The starting design is an antibody Fv that sits on the FKBP-type PPIase domain of trigger factor from Alcanivorax borkumensis, with heavy CDR-H3 at the centre of the interface.

Target sequence: GDRVNIDFKGLKDGEAFEGGTAEGQNLELGSGQMIPGFEDGIVGMKAGEEKDIDVTFPEDYQSEDLKGQAVVFHIKVNKVEGKALP

Starting design: VH: QVQLPESGPRLVKPSETLSLTCSVSGESINSKDHYWTWIRQHPGKGLEWIGNIKYSGSTDYSPSLKTRLTISIDTSKNQFYLRLNSATAADTAVYYCARESPIAFFLYHPSLSMDVWGQGTTVTVSS VL: DIVMTQSPLSLPVTPGEPASISCRSSQSLLHSRGSNYLDWYLQKPGQSPQLLIYLASFRASGVPDRFSGSGSGTYFTLKISRVEAEDVGVYYCMQNLETPYTFGQGTKVEIK

Backbone model:
Amino acid sequence: GDRVNIDFKGLKDGEAFEGGTAEGQNLELGSGQMIPGFEDGIVGMKAGEEKDIDVTFPEDYQSEDLKGQAVVFHIKVNKVEGKALP
Amino acid sequence: QVQLPESGPRLVKPSETLSLTCSVSGESINSKDHYWTWIRQHPGKGLEWIGNIKYSGSTDYSPSLKTRLTISIDTSKNQFYLRLNSATAADTAVYYCARESPIAFFLYHPSLSMDVWGQGTTVTVSS
Amino acid sequence: DIVMTQSPLSLPVTPGEPASISCRSSQSLLHSRGSNYLDWYLQKPGQSPQLLIYLASFRASGVPDRFSGSGSGTYFTLKISRVEAEDVGVYYCMQNLETPYTFGQGTKVEIK
Repeated sequence: GDRVNIDFKGLKDGEAFEGGTAEGQNLELGSGQMIPGFEDGIVGMKAGEEKDIDVTFPEDYQSEDLKGQAVVFHIKVNKVEGKALP
Repeated sequence: QVQLPESGPRLVKPSETLSLTCSVSGESINSKDHYWTWIRQHPGKGLEWIGNIKYSGSTDYSPSLKTRLTISIDTSKNQFYLRLNSATAADTAVYYCARESPIAFFLYHPSLSMDVWGQGTTVTVSS
Repeated sequence: DIVMTQSPLSLPVTPGEPASISCRSSQSLLHSRGSNYLDWYLQKPGQSPQLLIYLASFRASGVPDRFSGSGSGTYFTLKISRVEAEDVGVYYCMQNLETPYTFGQGTKVEIK
């Protein structure tokens, strides 16, 4: 259940991919909405913290260019609501 | 920057075919993930999704228009088209083309949203 | 077809005050993994519609944080925390769970 506000930028082979970048997005951790590994990489981050998270898209993903692909998301946590995690 | 200008005749006589072109600039229409979409707005009413097409030629049509509707694509011209046969006064509307794109590739199930719209063109069906 | 019903259809507002628009769907828009397939669009006077909110609660690029979406299943709300003059126009909800995608009737927001 914690909610976070984040900026993120997805990179495939070092290049930003369309649809992988957002700013000021409110996410609810534990929701199950996100691709595997994305939300797990955010757990424990503090406001102001930045982190690179390695994510592999599911083999059956909707995008032909991204299915099965390993990418890196640059994450910046802007705000943490609910339980603060050190 | 992606732009989607619509063009075609602004006046169509009843029983004739309404034909519109959407010219895509700033991006190749050949994208595998995007759908190219027609939406219309009737006078004093809201928005109606008409249908879409992928680069492959695969289409999905509103059931209410399906029997009269053809959407086609020409990837070499970077254009897609609306053809609506047997026009009636009820087809009078502002017609928009739009890019229907998966948004939020951080989600397991991305949204297909109209993230780019043309400026719209008014088509009047009148004798 | 999924029927989308907005309320109110006309919403006069005073700048600086909050505004709220509701949208109901004739069937659940909740998909697996908790996503609700509901967009909000704004059509400013003389302009084409523009995407504001997707998947019920995520802001589109460039949309100010005074806009927020919430809701799940069959009932959804768009809120503007402090209305500005530039927020006037017609707001539409749209379901994109299944084709044909369908819009609400629109809510006209105007300064009183």

Numbering runs sequentially along each chain. Binder residues are labelled heavy or light, and all others belong to the target. Heavy Phe105 and Phe106 lie against a largely hydrophobic surface, heavy CDR-H1 meets an acidic edge around Glu64 and Asp65, and the light chain hydrogen-bonds to Gly24, Gln25 and Gln33. Every structure and binding effect described here is computed, not measured.

Candidate 1 mutates heavy leucine 112, which only grazes Gln62, to serine. When this mutation is introduced, the predicted complex is about as tight as before. The serine makes no lasting contact, suggesting a peripheral position, and the starting design remains the parent sequence.

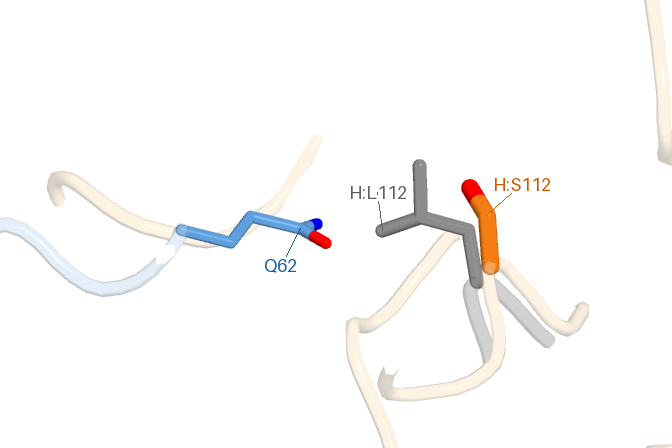
Heavy leucine 112 to serine near Gln62, with the old side chain gray, the new one orange and the target blue. Dashes in these pictures mark polar contacts in a single prediction; only those that persist from model to model count as bonds in the text.

Candidate 2 changes heavy aspartate 33 to threonine and heavy tyrosine 108 to methionine. The aspartate hydrogen-bonds to Ser63 and the Glu64 backbone, while the tyrosine rests on Pro36 and Pro58. Predicted binding after these mutations is weaker. Methionine keeps both proline contacts and adds Ile35, but threonine disengages, so the lost hydrogen bonds may contribute.

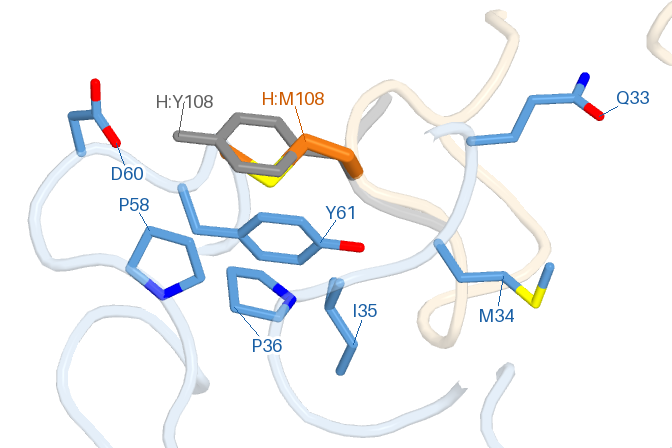
Heavy tyrosine 108 to methionine, with Ile35, Pro36 and Pro58.

Candidate 3 takes heavy alanine 104, just within reach of Gly19 and Tyr61, to glutamine. Modelled engagement of the target is essentially unchanged. Glutamine bonds to the Thr21 backbone, but hydrogen bonds to Glu64 and Gln33 disappear elsewhere, perhaps cancelling the gain. The mutation is not kept.

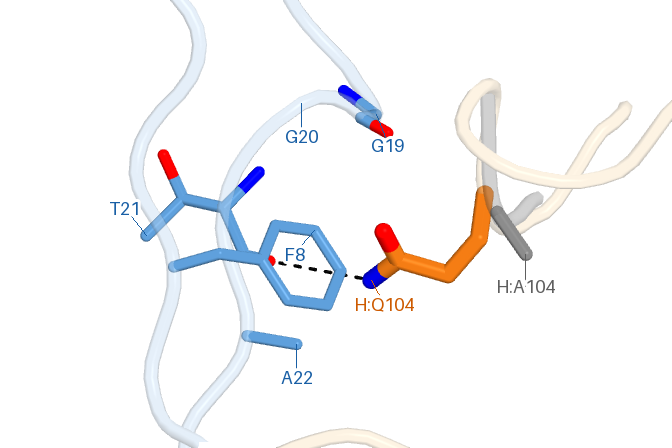
Heavy alanine 104 to glutamine, with Gly19, Gly20 and Thr21.

Candidate 4 changes heavy phenylalanine 105 to methionine and heavy tyrosine 108 to arginine. The phenylalanine lies among Glu18, Gly19, Phe57, Tyr61, Ser63 and Leu66, and the tyrosine against Pro36 and Pro58. The pair makes predicted binding stronger, and this becomes the parent sequence. Methionine fills much the same site and reaches Phe17, while arginine forms a salt bridge with Asp60. Flexible packing and complementary charge could each help.

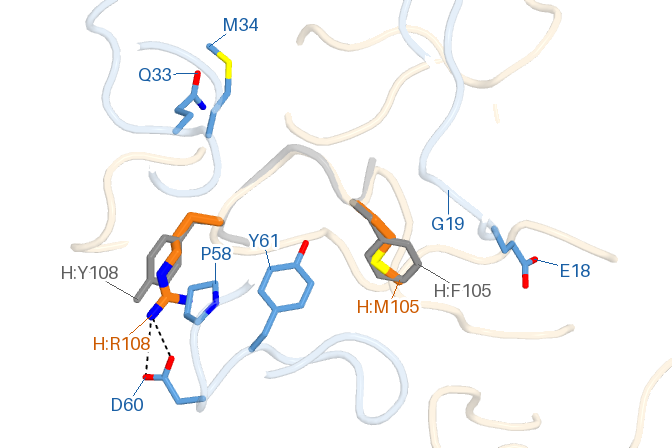
Heavy phenylalanine 105 to methionine and heavy tyrosine 108 to arginine, with Gly19, Asp60 and Tyr61.

Candidate 5 changes heavy phenylalanine 106, which touches Phe8, Leu27 and Phe38, to tyrosine, and heavy arginine 108, the partner of Asp60, to asparagine. With both in place, the binder is predicted to underperform the parent sequence. Tyrosine sits among Phe8, Phe38 and Phe73, and asparagine bonds to the Gly32 and Met34 backbones. The cost may come from the missing salt bridge or from a hydroxyl in nonpolar surroundings.

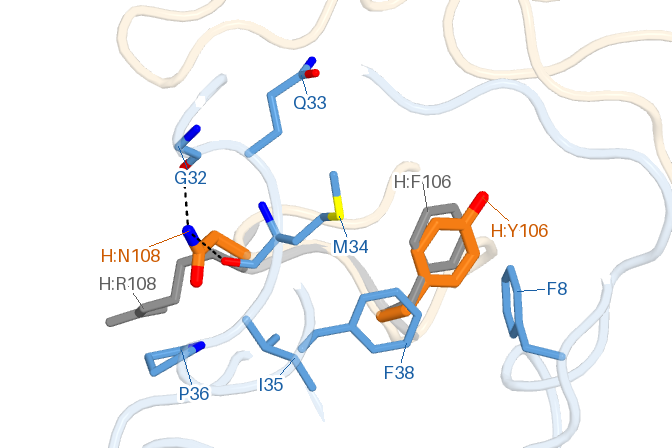
Heavy phenylalanine 106 to tyrosine and heavy arginine 108 to asparagine, with Phe8, Gly32, Met34 and Phe38.

Candidate 6 combines heavy alanine 104 to serine, heavy methionine 105 to proline and heavy arginine 108 to leucine. The alanine is marginal, the methionine reaches Phe17, Tyr61, Ser63 and Leu66, and the arginine pairs with Asp60. This variant loses much of its predicted affinity. Proline gives up packing against Tyr61, Ser63 and Leu66, and leucine trades the salt bridge for contact with Ile35. Both losses plausibly matter.

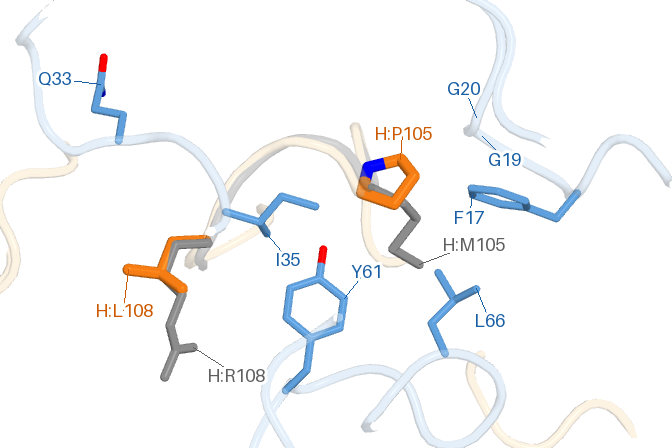
Heavy methionine 105 to proline and heavy arginine 108 to leucine, with Phe17, Ile35, Tyr61 and Leu66.

Candidate 7 mutates heavy leucine 107 to valine. The leucine leans on Gln33, and its backbone bonds to Tyr61. When valine is introduced, the modelled complex is tighter, and the mutation is carried forward. The backbone bond survives, heavy Phe106 reaches Phe73, and light CDR-L1 gains contacts with Gly32 and Gln33. The shorter side chain may let its neighbours settle closer.

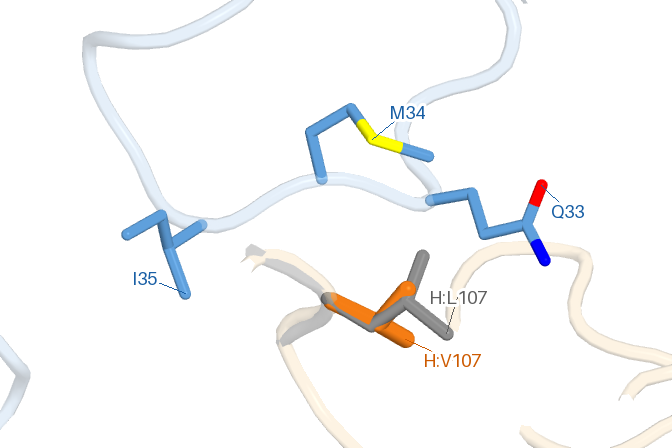
Heavy leucine 107 to valine, with Gln33, Met34 and Ile35.

Candidate 8 changes heavy aspartate 33 to proline, heavy phenylalanine 106 to tyrosine and heavy arginine 108 to valine. Their partners include Ser63, Phe8 and Asp60, respectively. Computed binding after these mutations is weaker. Tyrosine adds contacts with Gly19, Gly20 and Ala22, but the aspartate's hydrogen bonds vanish, as do the Asp60 salt bridge and that between heavy Arg99 and Glu18. Extra packing apparently cannot offset the polar losses.

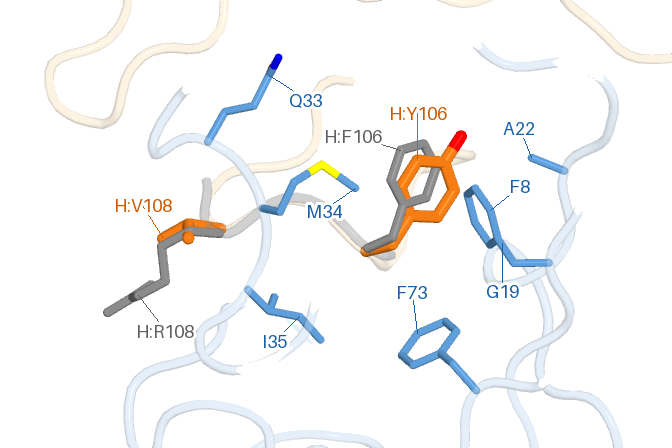
Heavy phenylalanine 106 to tyrosine and heavy arginine 108 to valine, with Phe8, Ala22, Gln33 and Phe73.

Candidate 9 changes heavy lysine 32 to valine, heavy aspartate 33 to serine and heavy isoleucine 103 to serine. The lysine and aspartate meet Glu64, the aspartate also holds Ser63, and the isoleucine brushes Gly19. Predicted engagement of the target wanes. None of the replacements makes firm contact, and heavy Arg99 loses Glu18, which suggests a looser hold on the acidic edge.

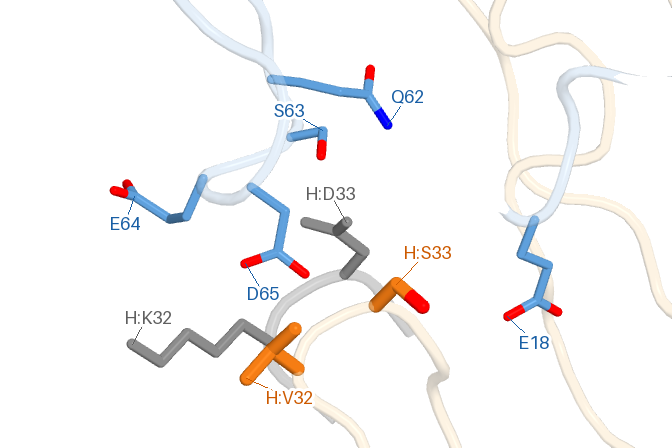
Heavy aspartate 33 to serine and heavy lysine 32 to valine, with Glu18, Ser63 and Glu64.

Candidate 10 combines heavy methionine 105 to threonine, heavy arginine 108 to glutamate and light arginine 59 to tyrosine. The methionine lies against Tyr61 and Ser63, the heavy arginine pairs with Asp60, and the light arginine bonds to the Gly24 backbone. These mutations make predicted binding far weaker. All those side-chain interactions go, although threonine reaches Phe57 and glutamate touches Ile35. A negative charge near Asp60 may add to the penalty.

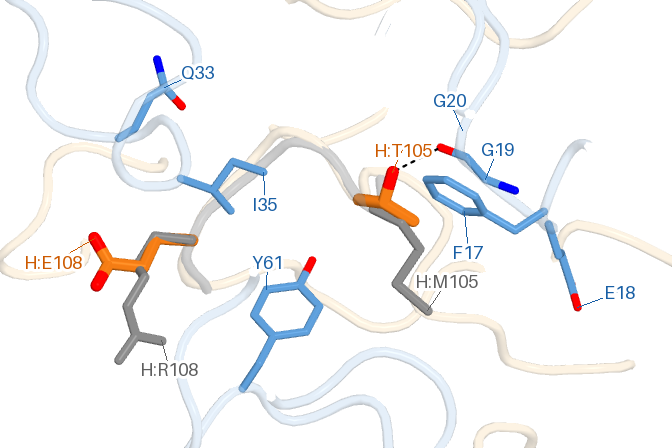
Heavy methionine 105 to threonine and heavy arginine 108 to glutamate, with Phe17, Gly19, Ile35 and Tyr61.

Candidate 11 changes heavy isoleucine 103 to methionine, heavy alanine 104 to serine and light glycine 34 to aspartate. The first two skim Gly19, and the glycine skims Gln33. With these in place, the binder is predicted to outperform the parent sequence, and replaces it. Light Asp34 now rests against Gln33, heavy His34 and heavy Pro102 close on Glu18, and heavy Arg108 bonds to the Gly32 backbone, while heavy Asp33 leaves Ser63. The two new heavy side chains remain marginal, so the gain may reflect a general resettling that cannot be assigned to one mutation.

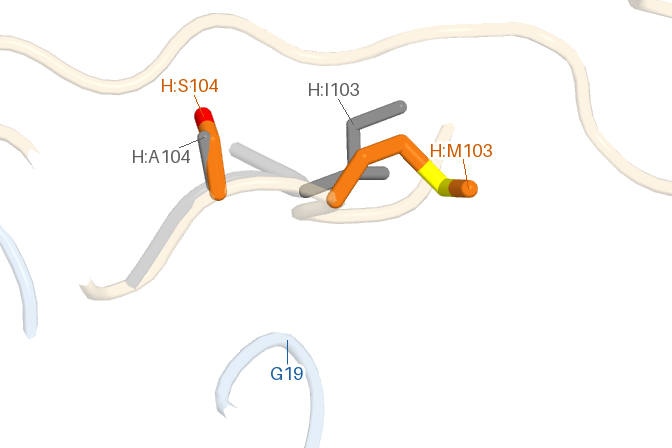
Heavy alanine 104 to serine and heavy isoleucine 103 to methionine, with Gly19.

Candidate 12 changes heavy aspartate 33 to tryptophan, light aspartate 34 to glutamate and light serine 35 to glycine. The heavy aspartate now lies near the like charges of Glu18 and Asp65, and both light residues hold Gln33. The variant's predicted affinity falls sharply. Tryptophan covers Glu18, Asp65 and Leu66, but glutamate shifts to Gly32 and glycine lacks the serine's hydrogen bond. Releasing Gln33 and replacing heavy Asp33 may both hurt.

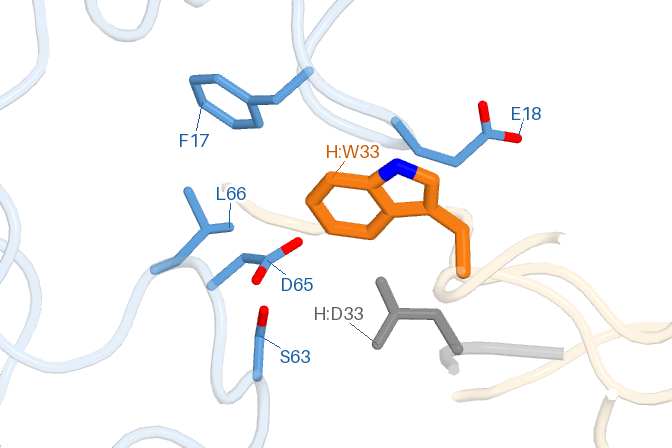
Heavy aspartate 33 to tryptophan, with Glu18, Asp65 and Leu66.

Candidate 13 changes light serine 35 to glycine, light phenylalanine 58 to leucine and light arginine 59 to histidine. Between them, the original residues hold Gly24, Gln25 and Gln33. When these mutations are introduced, the predicted complex is much weaker. Glycine and leucine make only glancing contact, and histidine makes none that lasts. The smaller side chains probably undo much of the light chain's grip.

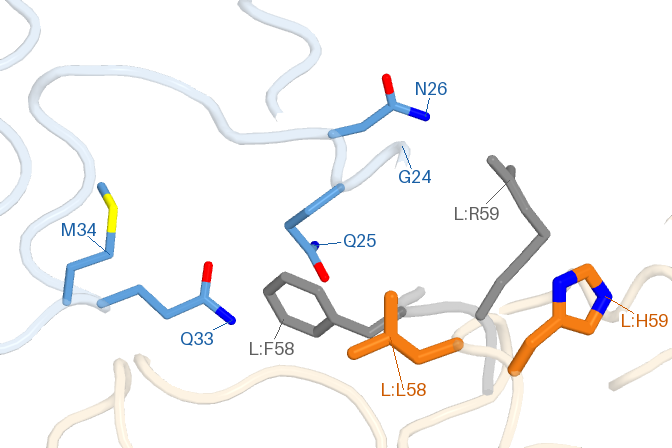
Light phenylalanine 58 to leucine and light arginine 59 to histidine, with Gly24, Gln25 and Gln33.

Candidate 14 takes heavy aspartate 33, near Glu18 and Asp65, to tyrosine, and light arginine 59, bonded to Gly24, to leucine. Binding after these mutations is predicted to be weaker. Tyrosine touches both acids and hydrogen-bonds to Asp65, while leucine retains only a backbone bond to Gln25. The lost Gly24 bond is one possible cause, though the two mutations are not separated.

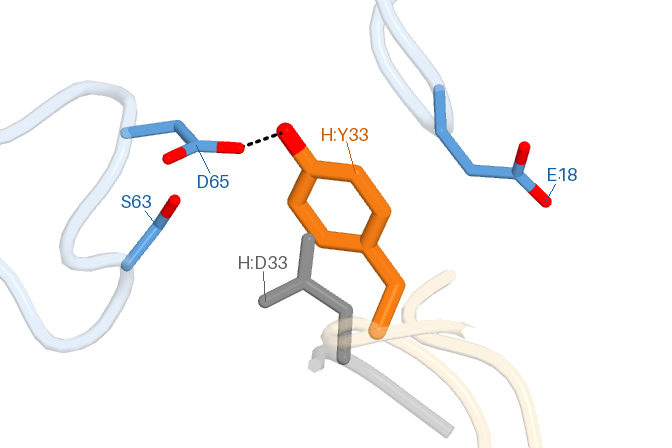
Heavy aspartate 33 to tyrosine, with Glu18, Ser63 and Asp65.

Candidate 15 changes only heavy aspartate 33, beside those same acids, to leucine. Modelled engagement of the target drops steeply. Leucine contacts Glu18, while heavy His34 and heavy Pro102 stop packing there and heavy Met105 leaves Ser63. Removing a like charge might be expected to help, but the aspartate may support the arrangement of its neighbours. Its own contacts do not explain its value.

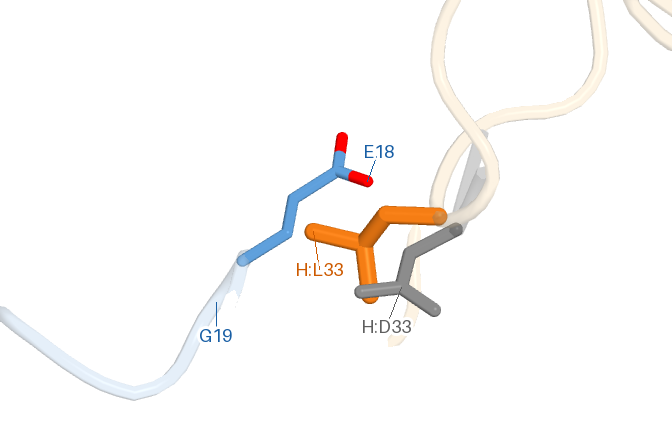
Heavy aspartate 33 to leucine, with Glu18 and Gly19 and the old binder overlaid on the new pose.

Candidate 16 changes heavy valine 107 to glutamine and light aspartate 34 to glycine. Both original residues touch Gln33, and the valine also meets Met34. The pair makes computed binding far weaker. Both positions now engage only through their backbones, and heavy Arg108 loses its bonds to Gly32 and Met34, though heavy Asp33 regains Ser63. Close packing around Gln33 may help position the arginine.

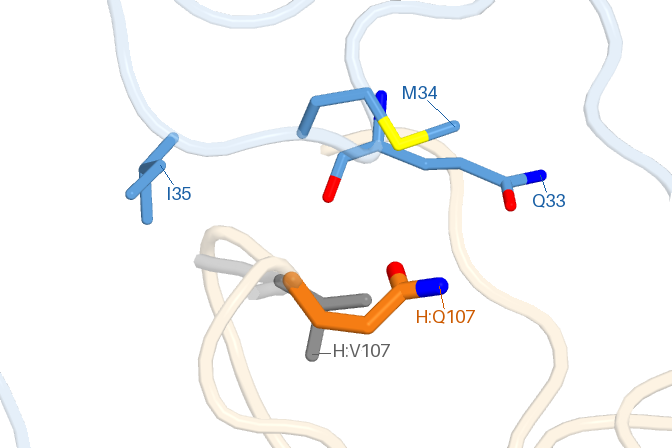
Heavy valine 107 to glutamine, with Gln33, Met34 and Ile35.

Candidate 17 changes heavy valine 107 to alanine and heavy arginine 108 to phenylalanine, both of which lie along Gly32 to Met34. With these in place, the binder is predicted to fall short of the parent sequence. Alanine loses the valine's packing, and phenylalanine keeps Pro36 but cannot donate side-chain hydrogen bonds. Either loss could account for the decline.

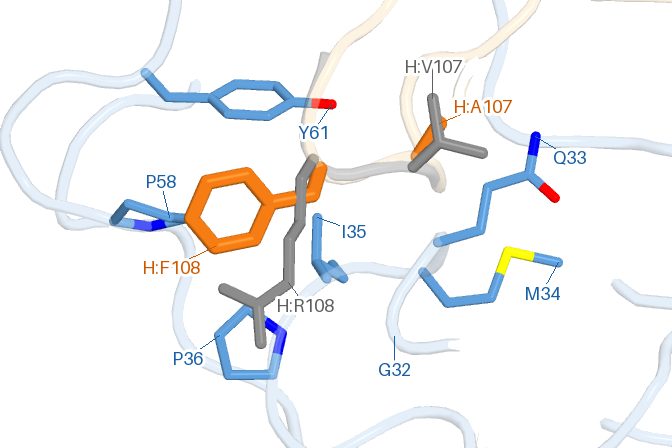
Heavy arginine 108 to phenylalanine and heavy valine 107 to alanine, with Gly32, Gln33, Met34 and Pro36.

Candidate 18 mutates heavy arginine 108 to tryptophan. The arginine bonds to the Gly32 and Met34 backbones and rests on Pro36. The tryptophan variant loses predicted affinity. It keeps Met34 and Pro36 and adds Pro58, but the Gly32 bond goes and light Asp34 slips off Gln33. Arginine's multiple donors and positive charge seem to suit this acidic target better than aromatic bulk.

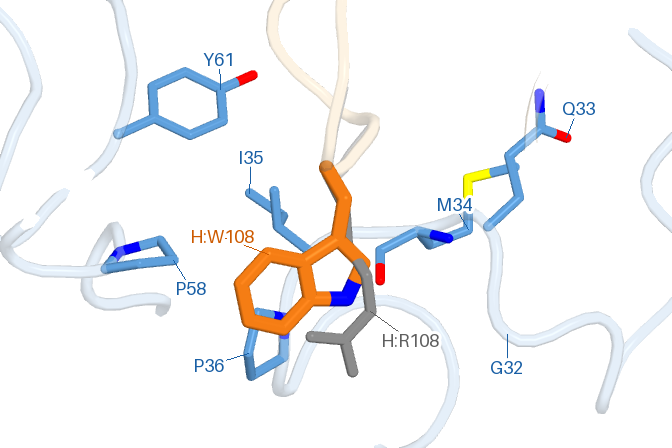
Heavy arginine 108 to tryptophan, with Gly32, Met34, Pro36 and Pro58.

The best design is candidate 11, which also carries the mutations of candidates 4 and 7. It is predicted to bind far better than the starting design, and its interface is modelled with confidence.

Final design: VH: QVQLPESGPRLVKPSETLSLTCSVSGESINSKDHYWTWIRQHPGKGLEWIGNIKYSGSTDYSPSLKTRLTISIDTSKNQFYLRLNSATAADTAVYYCARESPMSMFVRHPSLSMDVWGQGTTVTVSS VL: DIVMTQSPLSLPVTPGEPASISCRSSQSLLHSRDSNYLDWYLQKPGQSPQLLIYLASFRASGVPDRFSGSGSGTYFTLKISRVEAEDVGVYYCMQNLETPYTFGQGTKVEIK

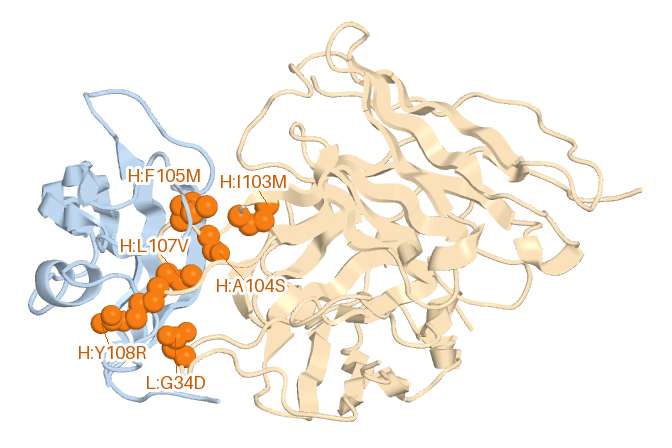
The final complex, with the target pale blue, the binder pale orange and side chains that differ from the start as orange spheres.

The predictions favor a CDR-H3 whose backbone bonds to Gly19, Gln33, Ile35 and Tyr61, with heavy positions 105 to 108 carrying the interface. They prefer a long, flexible hydrophobe, methionine, at heavy 105, and phenylalanine at heavy 106 against Phe8, Met34 and Phe73, although both preferences rest on combined mutations. Heavy 107 suits the compact, branched valine, and heavy 108 suits arginine, which can reach either Asp60 or the backbone around Gln33.

Around that core, they favor keeping heavy Asp33 despite its acidic neighbours, small polar side chains at light 34 and 35 beside Gln33, an aromatic ring at light 58, and arginine at light 59 for the Gly24 backbone. The changes to avoid are shortening heavy Met105, stripping light-chain contacts, and exchanging heavy Asp33 or heavy Arg108 for hydrophobic bulk, even where the replacement makes new contacts.